# Mutating a nanobody against a SAM-dependent methyltransferase

The target is a SAM-dependent methyltransferase from Pseudonocardiaceae.

Target sequence: MSDLPETIPAADRRLARRFTDDLLDGCRVLATDYGYRPLQFERMVREHGGVEAARRLLRGAGTAGGFALLWEKNQLARSSEATMLRPEYEALFTADERLLARRRLEEHGFDVDAHLVQVTAEPV

Starting nanobody, numbered sequentially along its chain: QVQLVESGGGVVQPGRSLRLSCAASGFTVSNYVMGWYRQAPGKQRELVAYITRGTGTTRYADSVKGRFTISRDNSKNTMYLQMNSLKPEDTAVYYCARSGPGGNGFAYWGQGTQVTVSS

Structure prediction before any mutation:
């Protein structure tokens, strides 16, 4: 399974791989420190790569379990929705996809703007 | 004072329906994430469904998707769980819950209502 879609320019393929690595590192931390191994999400990432996995979750491909569990553990910052909103990943997602991710997080009471200030020194 | 009172549980035959209600006081239901959990004997409490604040997006556990519907009636400050095509596996105590401050999961719980699905 390829982590890098062939239709994306080489610079964007490297960025997509970094996004995938960030997601998988988050899964490792959740398993190690919070007792939650997101097996369905990890399988989706292995099968489709991180960018397509994030898109599938935005379209509602997942169940209530994964996102709800992150929300319950106060770990929405490690969700694909929160990760894709980082300024460094803007090129990987459309404006509509980024808006949907923001709305989903905010519906659960997650302060997106505060999070983005915390994870970056650059303007959002 | 935050209060959540479940009602509508009972004993029913497989294939039948029940509607659970969660009457809320001390807060406005549409301002919080609201949800239903259940706990069967010998099992861990599991999330069944939830409805988000504001717009009211709903999500469901795989085991109930297509059979259960969560909703709320803001004029009555009440959340509902419509349970159709009930199976013996749905037998549990059902709890309603409200999110806590800071979006860190569910923090307020009702005392539960028993649902028993048996012949």
């Amino acid at each position: 399974m390829s982590d890098l879609p062939e239709t994306i320019p080489a610079a964007d393929r490297r960025l997509a791989r970094r996004f995938t690595d960030d997601l998988l590192d988050g899964c490792r931390v959740l398993a190690t420190d919070y007792g939650y191994r997101p097996l369905q999400f990890e399988r989706m990432v292995r099968e489709h790569g991180g960018v397509e996995a994030a898109r599938r979750l935005l379209r509602g491909a997942g169940t209530a379990g994964g996102f709800a569990l992150l929300w319950e553990k106060n770990q929405l910052a490690r969700s694909s929705e929160a990760t894709m909103l980082r300024p460094e990943y803007e090129a990987l997602f459309t404006a509509d996809e980024r808006l949907l991710a923001r709305r989903r997080l905010e519906e659960h009471g997650f302060d997106v703007d505060a999070h983005l200030v915390q994870v970056t020194a650059e303007p959002v | 004072q935050v209060q959540l009172v479940e009602s509508g549980g009972g004993v029913v035959q497989p294939g039948r329906s029940l509607r659970l209600s969660c009457a809320a006081s001390g807060f406005t239901v549409s301002n919080y994430v609201m949800g239903w959990y259940r706990q069967a004997p010998g099992k861990q409490r599991e999330l069944v469904a939830y409805i988000t604040r504001g717009t009211g997006t709903t999500r469901y556990a795989d085991s109930v998707k297509g059979r259960f519907t969560i909703s709320r009636d803001n004029s009555k400050n009440t959340m509902y769980l419509q349970m159709n095509s009930l199976k013996p596996e749905d037998t549990a105590v059902y709890y309603c819950a409200r999110s806590g401050p800071g979006g860190n999961g569910f923090a307020y719980w009702g005392q539960g209502t028993q649902v028993t699905v048996s012949s």

Nothing here is measured: all structures and outcomes are computed predictions.

## Trial 1: Val33Ala

Should we expect Val33Ala to change binding or leave it intact? It changes predicted binding, much for the worse.

In the starting design, binder Val33 in CDR1 rests against target Trp71 and His108. Alanine has two fewer methyl groups and probably underfills that space, though the variant has no reliable pose to inspect. The starting design remains the reference, meaning the best so far.

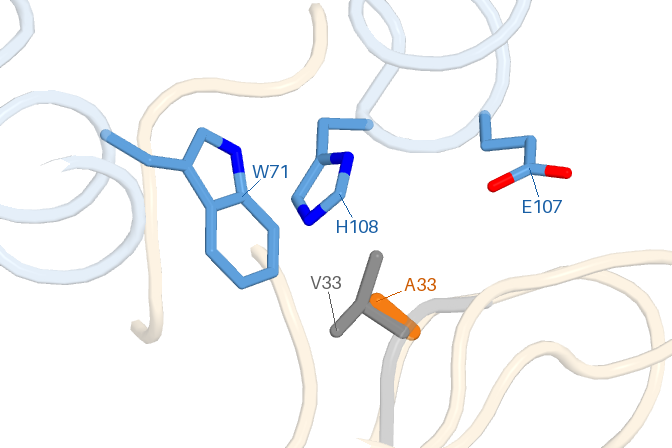
Val33Ala, with the old side chain gray, the new one orange, and target Trp71, Glu107 and His108 blue. Only one of the repeated predictions is pictured each time, with dashes for its possible hydrogen bonds; the text goes by what most predictions agree on, which may be fewer bonds.

## Trial 2: Gly102Pro

Is it true that Gly102Pro would impair recognition of the target? True, predicted recognition suffers greatly.

Binder Gly102 in CDR3 only grazes target Gly109, yet with proline the binder cannot be placed with confidence. Proline restricts the backbone and may disturb the loop's shape. The reference stands.

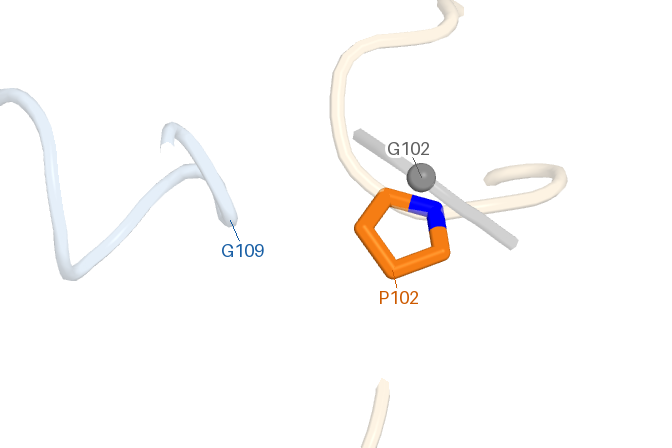
Gly102Pro beside target Gly109.

## Trial 3: Arg53Gln+Pro101Asn

How would binding shift with Arg53Gln+Pro101Asn? It is predicted to strengthen.

Binder Arg53 in CDR2 hydrogen-bonds to the backbone of target Glu106. Gln53 instead lies against target Glu107, and their backbones share a hydrogen bond. Binder position 101 in CDR3 has no lasting contact before or after, although losing proline could relax the loop. Either mutation may be responsible, and both enter the reference.

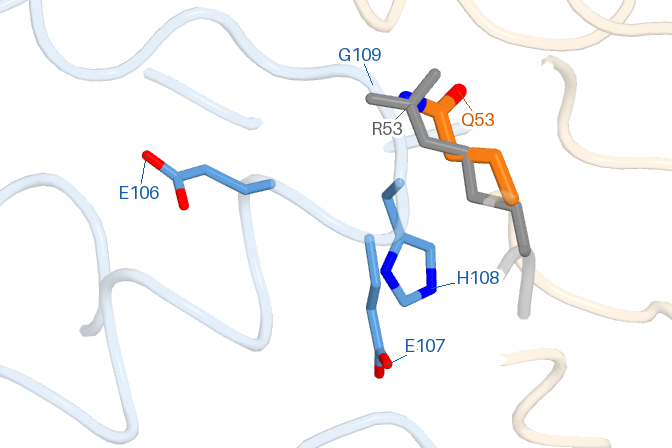
Arg53Gln with target Glu106, Glu107, His108 and Gly109.

## Trial 4: Ser99Gly

Is Ser99Gly likely to strengthen binding? No, the prediction is about neutral.

Binder Ser99 in CDR3 sits against target Trp71, which glycine hardly reaches. Binder Tyr37 also loses its packing against target Glu72. Neither contact seems essential, but the mutation is not kept.

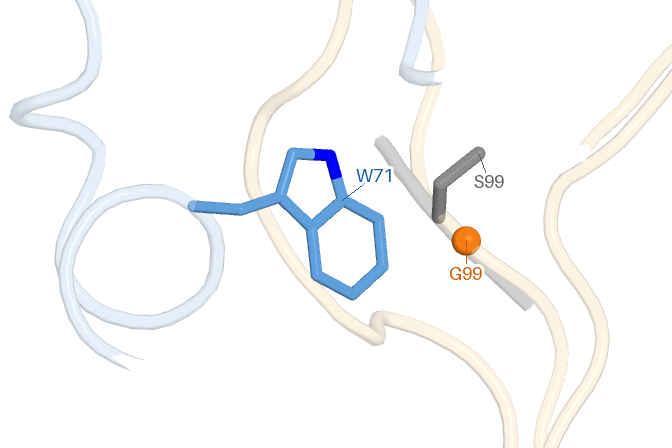
Ser99Gly beside target Trp71.

## Trial 5: Val33Asn+Phe106Trp

Tighter or looser binding after Val33Asn+Phe106Trp? Much looser, by prediction.

Binder Val33 and Phe106, in CDR3, both touch target Trp71, and the variant has no dependable pose. A polar amide may suit that aromatic surface poorly, or the larger tryptophan may crowd it. Neither mutation is retained.

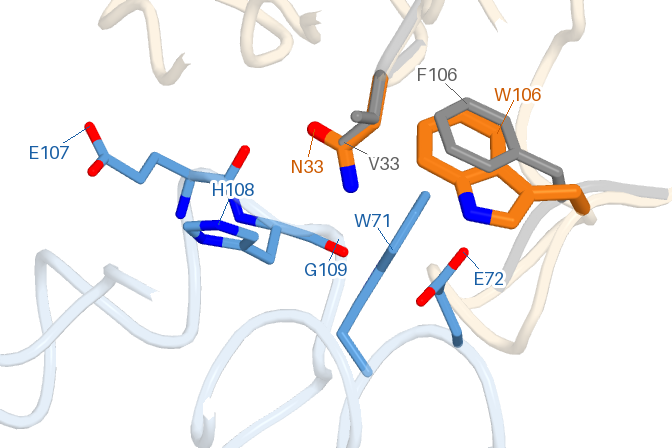
Val33Asn+Phe106Trp laid onto the reference pose, with target Trp71, Glu72 and His108.

## Trial 6: Val29Ile+Gly54Glu

Should we expect Val29Ile+Gly54Glu to change binding or leave it intact? It changes predicted binding for the better.

Binder positions 29 in CDR1 and 54 in CDR2 make no persistent target contact before or after, and binder Tyr37 loses its packing against target Glu72. The contacts do not explain the gain. Both mutations join the reference.

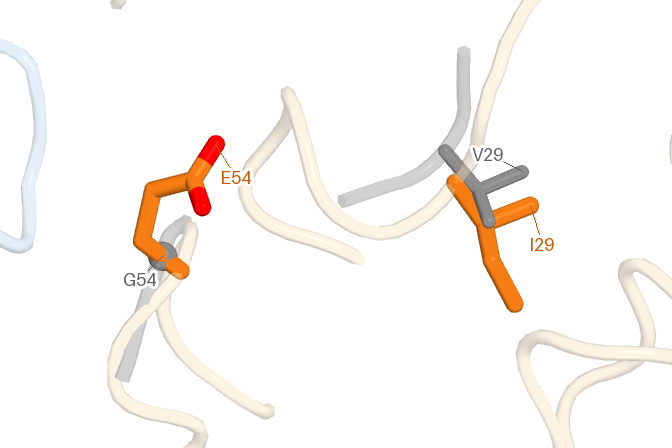
Val29Ile+Gly54Glu, with no target residue near enough to draw.

## Trial 7: Val33Leu+Phe106Ile

Is it true that Val33Leu+Phe106Ile would impair recognition? True, and the predicted loss is large.

Both binder positions normally meet target Trp71, and both stay hydrophobic, yet no convincing complex emerges. Shape probably matters here as well as hydrophobicity, though either mutation could be at fault. The reference is unchanged.

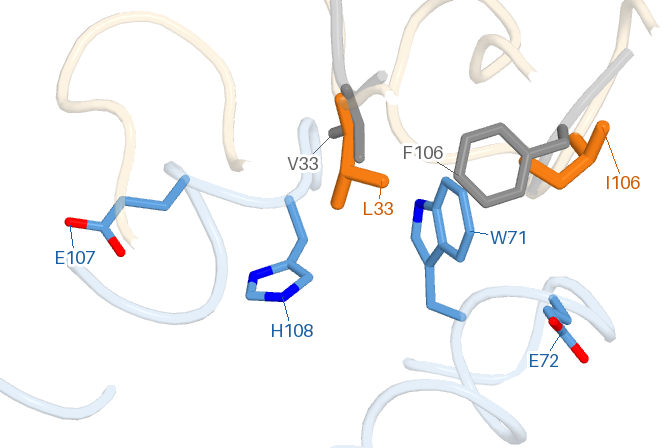
Val33Leu+Phe106Ile with target Trp71, Glu72, Glu107 and His108.

## Trial 8: Gln53Arg+Thr55Glu

How would binding shift with Gln53Arg+Thr55Glu? It is expected to weaken.

In the reference, binder Gln53 and Thr55 in CDR2 both hydrogen-bond to target Glu107. Arg53 touches target Glu107 and Gly109 without the backbone bond, while Glu55 makes no stable contact, perhaps repelled by the target's glutamate. Losing either bond could matter, and the pair is dropped.

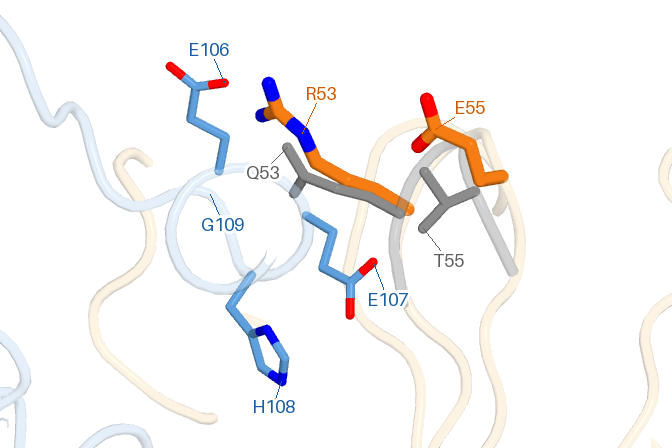
Gln53Arg+Thr55Glu with target Glu106, Glu107, His108 and Gly109.

## Trial 9: Gln53Arg+Glu54Gly

Is Gln53Arg+Glu54Gly likely to strengthen binding? No, modelled binding weakens sharply.

Both mutations restore starting residues. Binder Arg53 gives up the backbone bond with target Glu107 for a bond to the Glu106 backbone, and lies against Glu107 and Gly109. Binder position 54 still has no lasting contact. The result fits the gains in trials 3 and 6, but the contacts do not account for its size. The reference keeps Gln53 and Glu54.

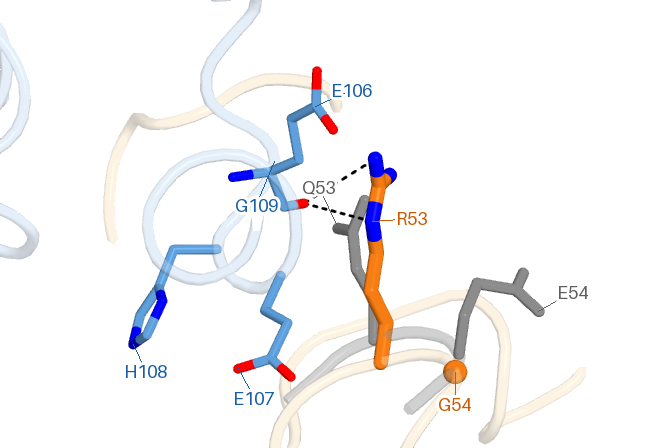
Gln53Arg+Glu54Gly with target Glu106, Glu107, His108 and Gly109.

## Trial 10: Phe106Tyr

Tighter or looser binding after Phe106Tyr? Far looser, as computed.

Binder Phe106 leans on target Trp71, and one added hydroxyl leaves the binder without a trustworthy pose. This suggests that the ring's tip has little room, or no partner for a polar group. The reference stands.

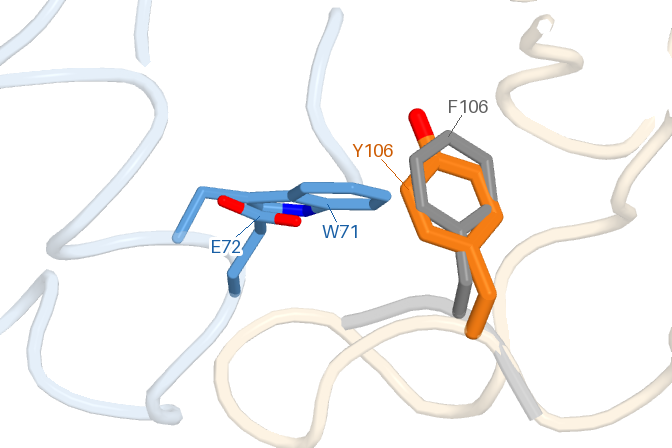
Phe106Tyr laid onto the reference pose, with target Trp71 and Glu72.

## Trial 11: Thr57Val+Phe106Arg

Should we expect Thr57Val+Phe106Arg to change binding or leave it intact? It changes predicted binding, greatly for the worse.

Binder Thr57 in CDR2 hydrogen-bonds to target Glu107, and valine has a similar shape without the hydroxyl. Arginine brings a long, charged chain to where binder Phe106 meets target Trp71. The variant has no reliable pose and the two effects cannot be separated. Both mutations are discarded.

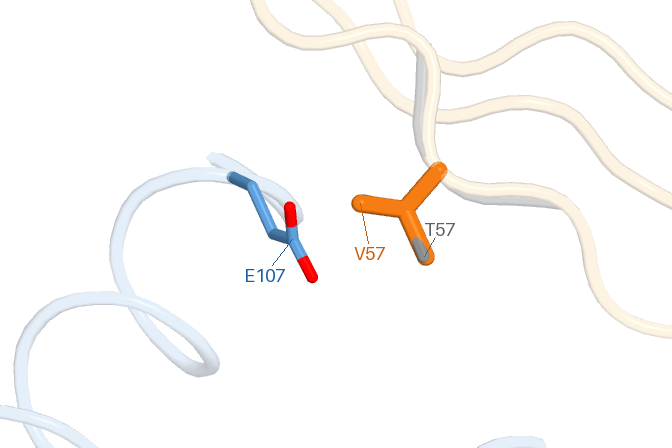
Thr57Val laid onto the reference pose, beside target Glu107.

## Trial 12: Thr55Tyr+Gly103Leu

Is it true that Thr55Tyr+Gly103Leu would impair recognition? True, modelled recognition is severely impaired.

Binder Thr55 hydrogen-bonds to target Glu107, and the backbone of binder Gly103 in CDR3 bonds to target Trp71. The variant cannot be placed with confidence, possibly because added bulk blocks one or both close approaches. Neither mutation is kept.

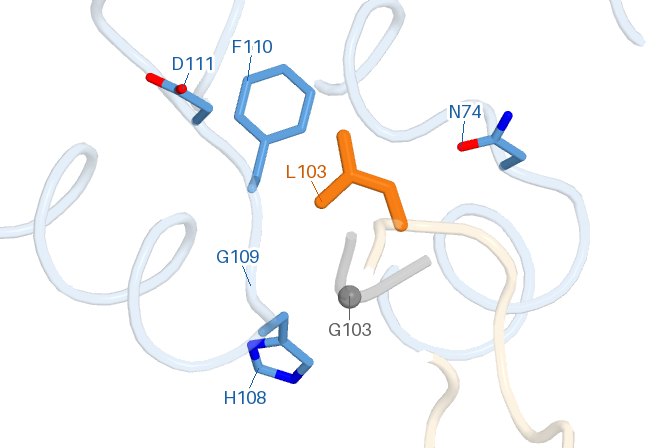
Gly103Leu with target Asn74, His108, Gly109, Phe110 and Asp111.

## Trial 13: Gln53Asn+Thr55Arg

How would binding shift with Gln53Asn+Thr55Arg? It is predicted to weaken greatly.

Both new binder residues touch target Glu107, but neither keeps its predecessor's hydrogen bond to it. Binder Arg55 also comes near target Arg103, where like charges may repel. Binder Arg59 gains a bond to the backbone of target Thr63, apparently too little to compensate. The reference stays.

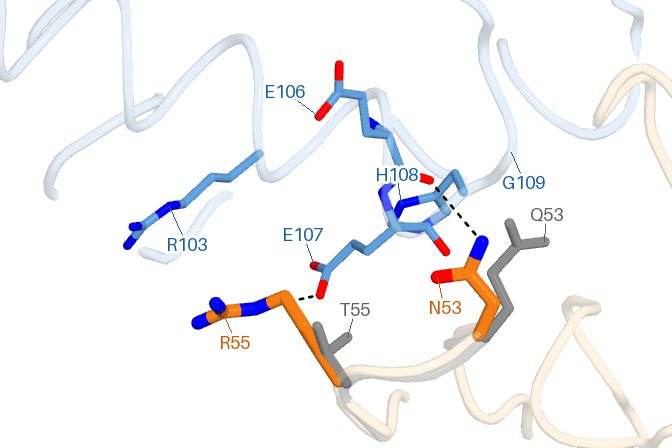
Gln53Asn+Thr55Arg with target Arg103, Glu106 and Glu107.

## Trial 14: Gly102Pro

Is Gly102Pro likely to strengthen binding in the current reference? No, it is expected to weaken it.

The penalty is milder than in trial 2, and this time a pose survives. Binder Pro102 brushes target Gly109 just as glycine does, so the contacts offer no explanation, while backbone restriction remains plausible. Glycine stays.

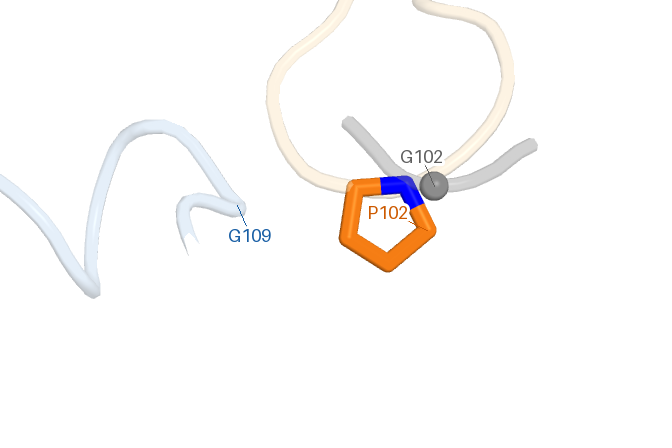
Gly102Pro next to target Gly109.

## Trial 15: Gly103Met+Gly105Lys

Tighter or looser binding after Gly103Met+Gly105Lys? Much looser, according to the prediction.

Both of these binder CDR3 glycines hydrogen-bond to target Trp71 through their backbones. With long side chains added, no credible pose remains, perhaps because the loop can no longer lie close to the target. The pair is set aside.

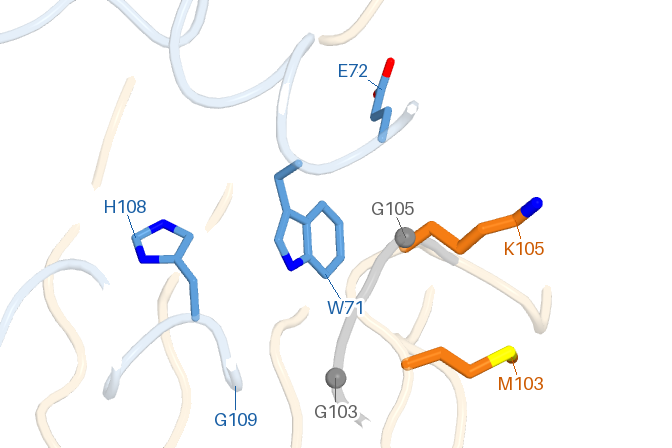
Gly103Met+Gly105Lys with target Trp71, Glu72, His108 and Gly109.

## Trial 16: Phe106Pro

Should we expect Phe106Pro to change binding or leave it intact? It changes predicted binding for the better.

Binder Pro106 keeps the contact with target Trp71. Binder framework residues Tyr37 and Leu47 now press against target Glu72, and binder Tyr50 reaches target Trp71. In exchange, binder Arg59 and Ser99 stop resting on target Ala64 and Trp71, respectively. The compact ring may let the surrounding surface settle closer. The mutation enters the reference.

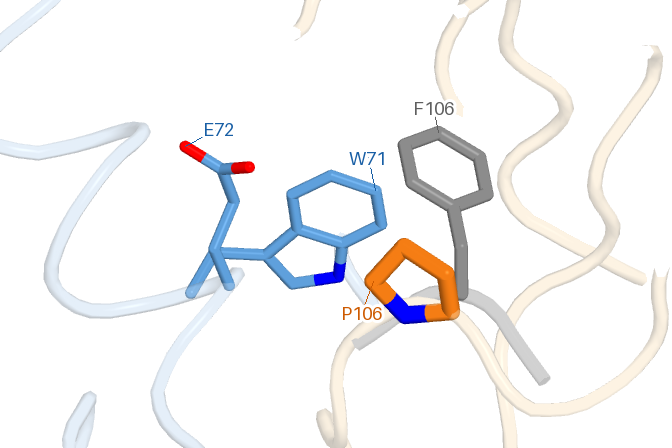
Phe106Pro with target Trp71 and Glu72.

## What the predictions favor

The best design carries Val29Ile+Arg53Gln+Gly54Glu+Pro101Asn+Phe106Pro. It is predicted to bind far better than the starting nanobody, with a confidently modelled interface.

Final sequence: QVQLVESGGGVVQPGRSLRLSCAASGFTISNYVMGWYRQAPGKQRELVAYITQETGTTRYADSVKGRFTISRDNSKNTMYLQMNSLKPEDTAVYYCARSGNGGNGPAYWGQGTQVTVSS

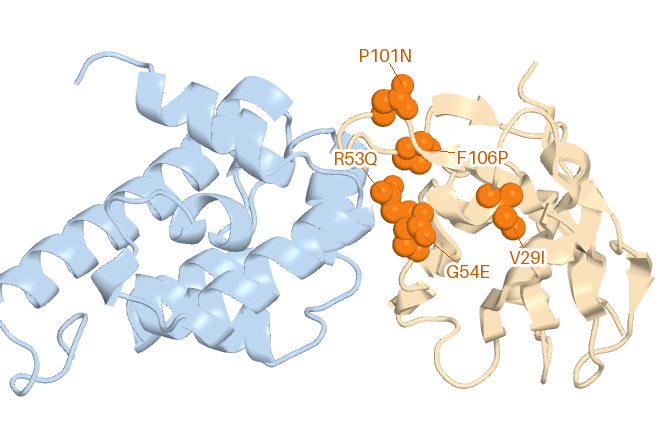
The final complex, with the target pale blue, the binder pale orange and the side chains that differ from the start as orange spheres.

Around the target's helical residues Trp71 and His108, the predictions favor closely fitted packing. Binder Val33 and Tyr50 touch both, while compact, nonpolar Pro106 meets Trp71. Alanine at binder position 33 and tyrosine at 106 are each strongly disfavored, and the other replacements that fare badly there appear only in pairs. Nearby, binder Tyr37 and Leu47 engage target Glu72.

At target Glu107, the predictions favor neutral hydrogen-bond partners: binder Thr52, Thr55 and Thr57, plus the backbone of Gln53. Every pair that puts charge or bulk at binder position 55, replaces Gln53 or removes the hydroxyl at 57 fares worse.

In the binder's CDR3, the backbone of residues 103 to 105 bonds to target Trp71, Asn74 and Gly109. The predictions favor keeping binder glycines 102, 103 and 105, avoiding proline at 102 and, on the evidence of paired mutations, large side chains at the other two.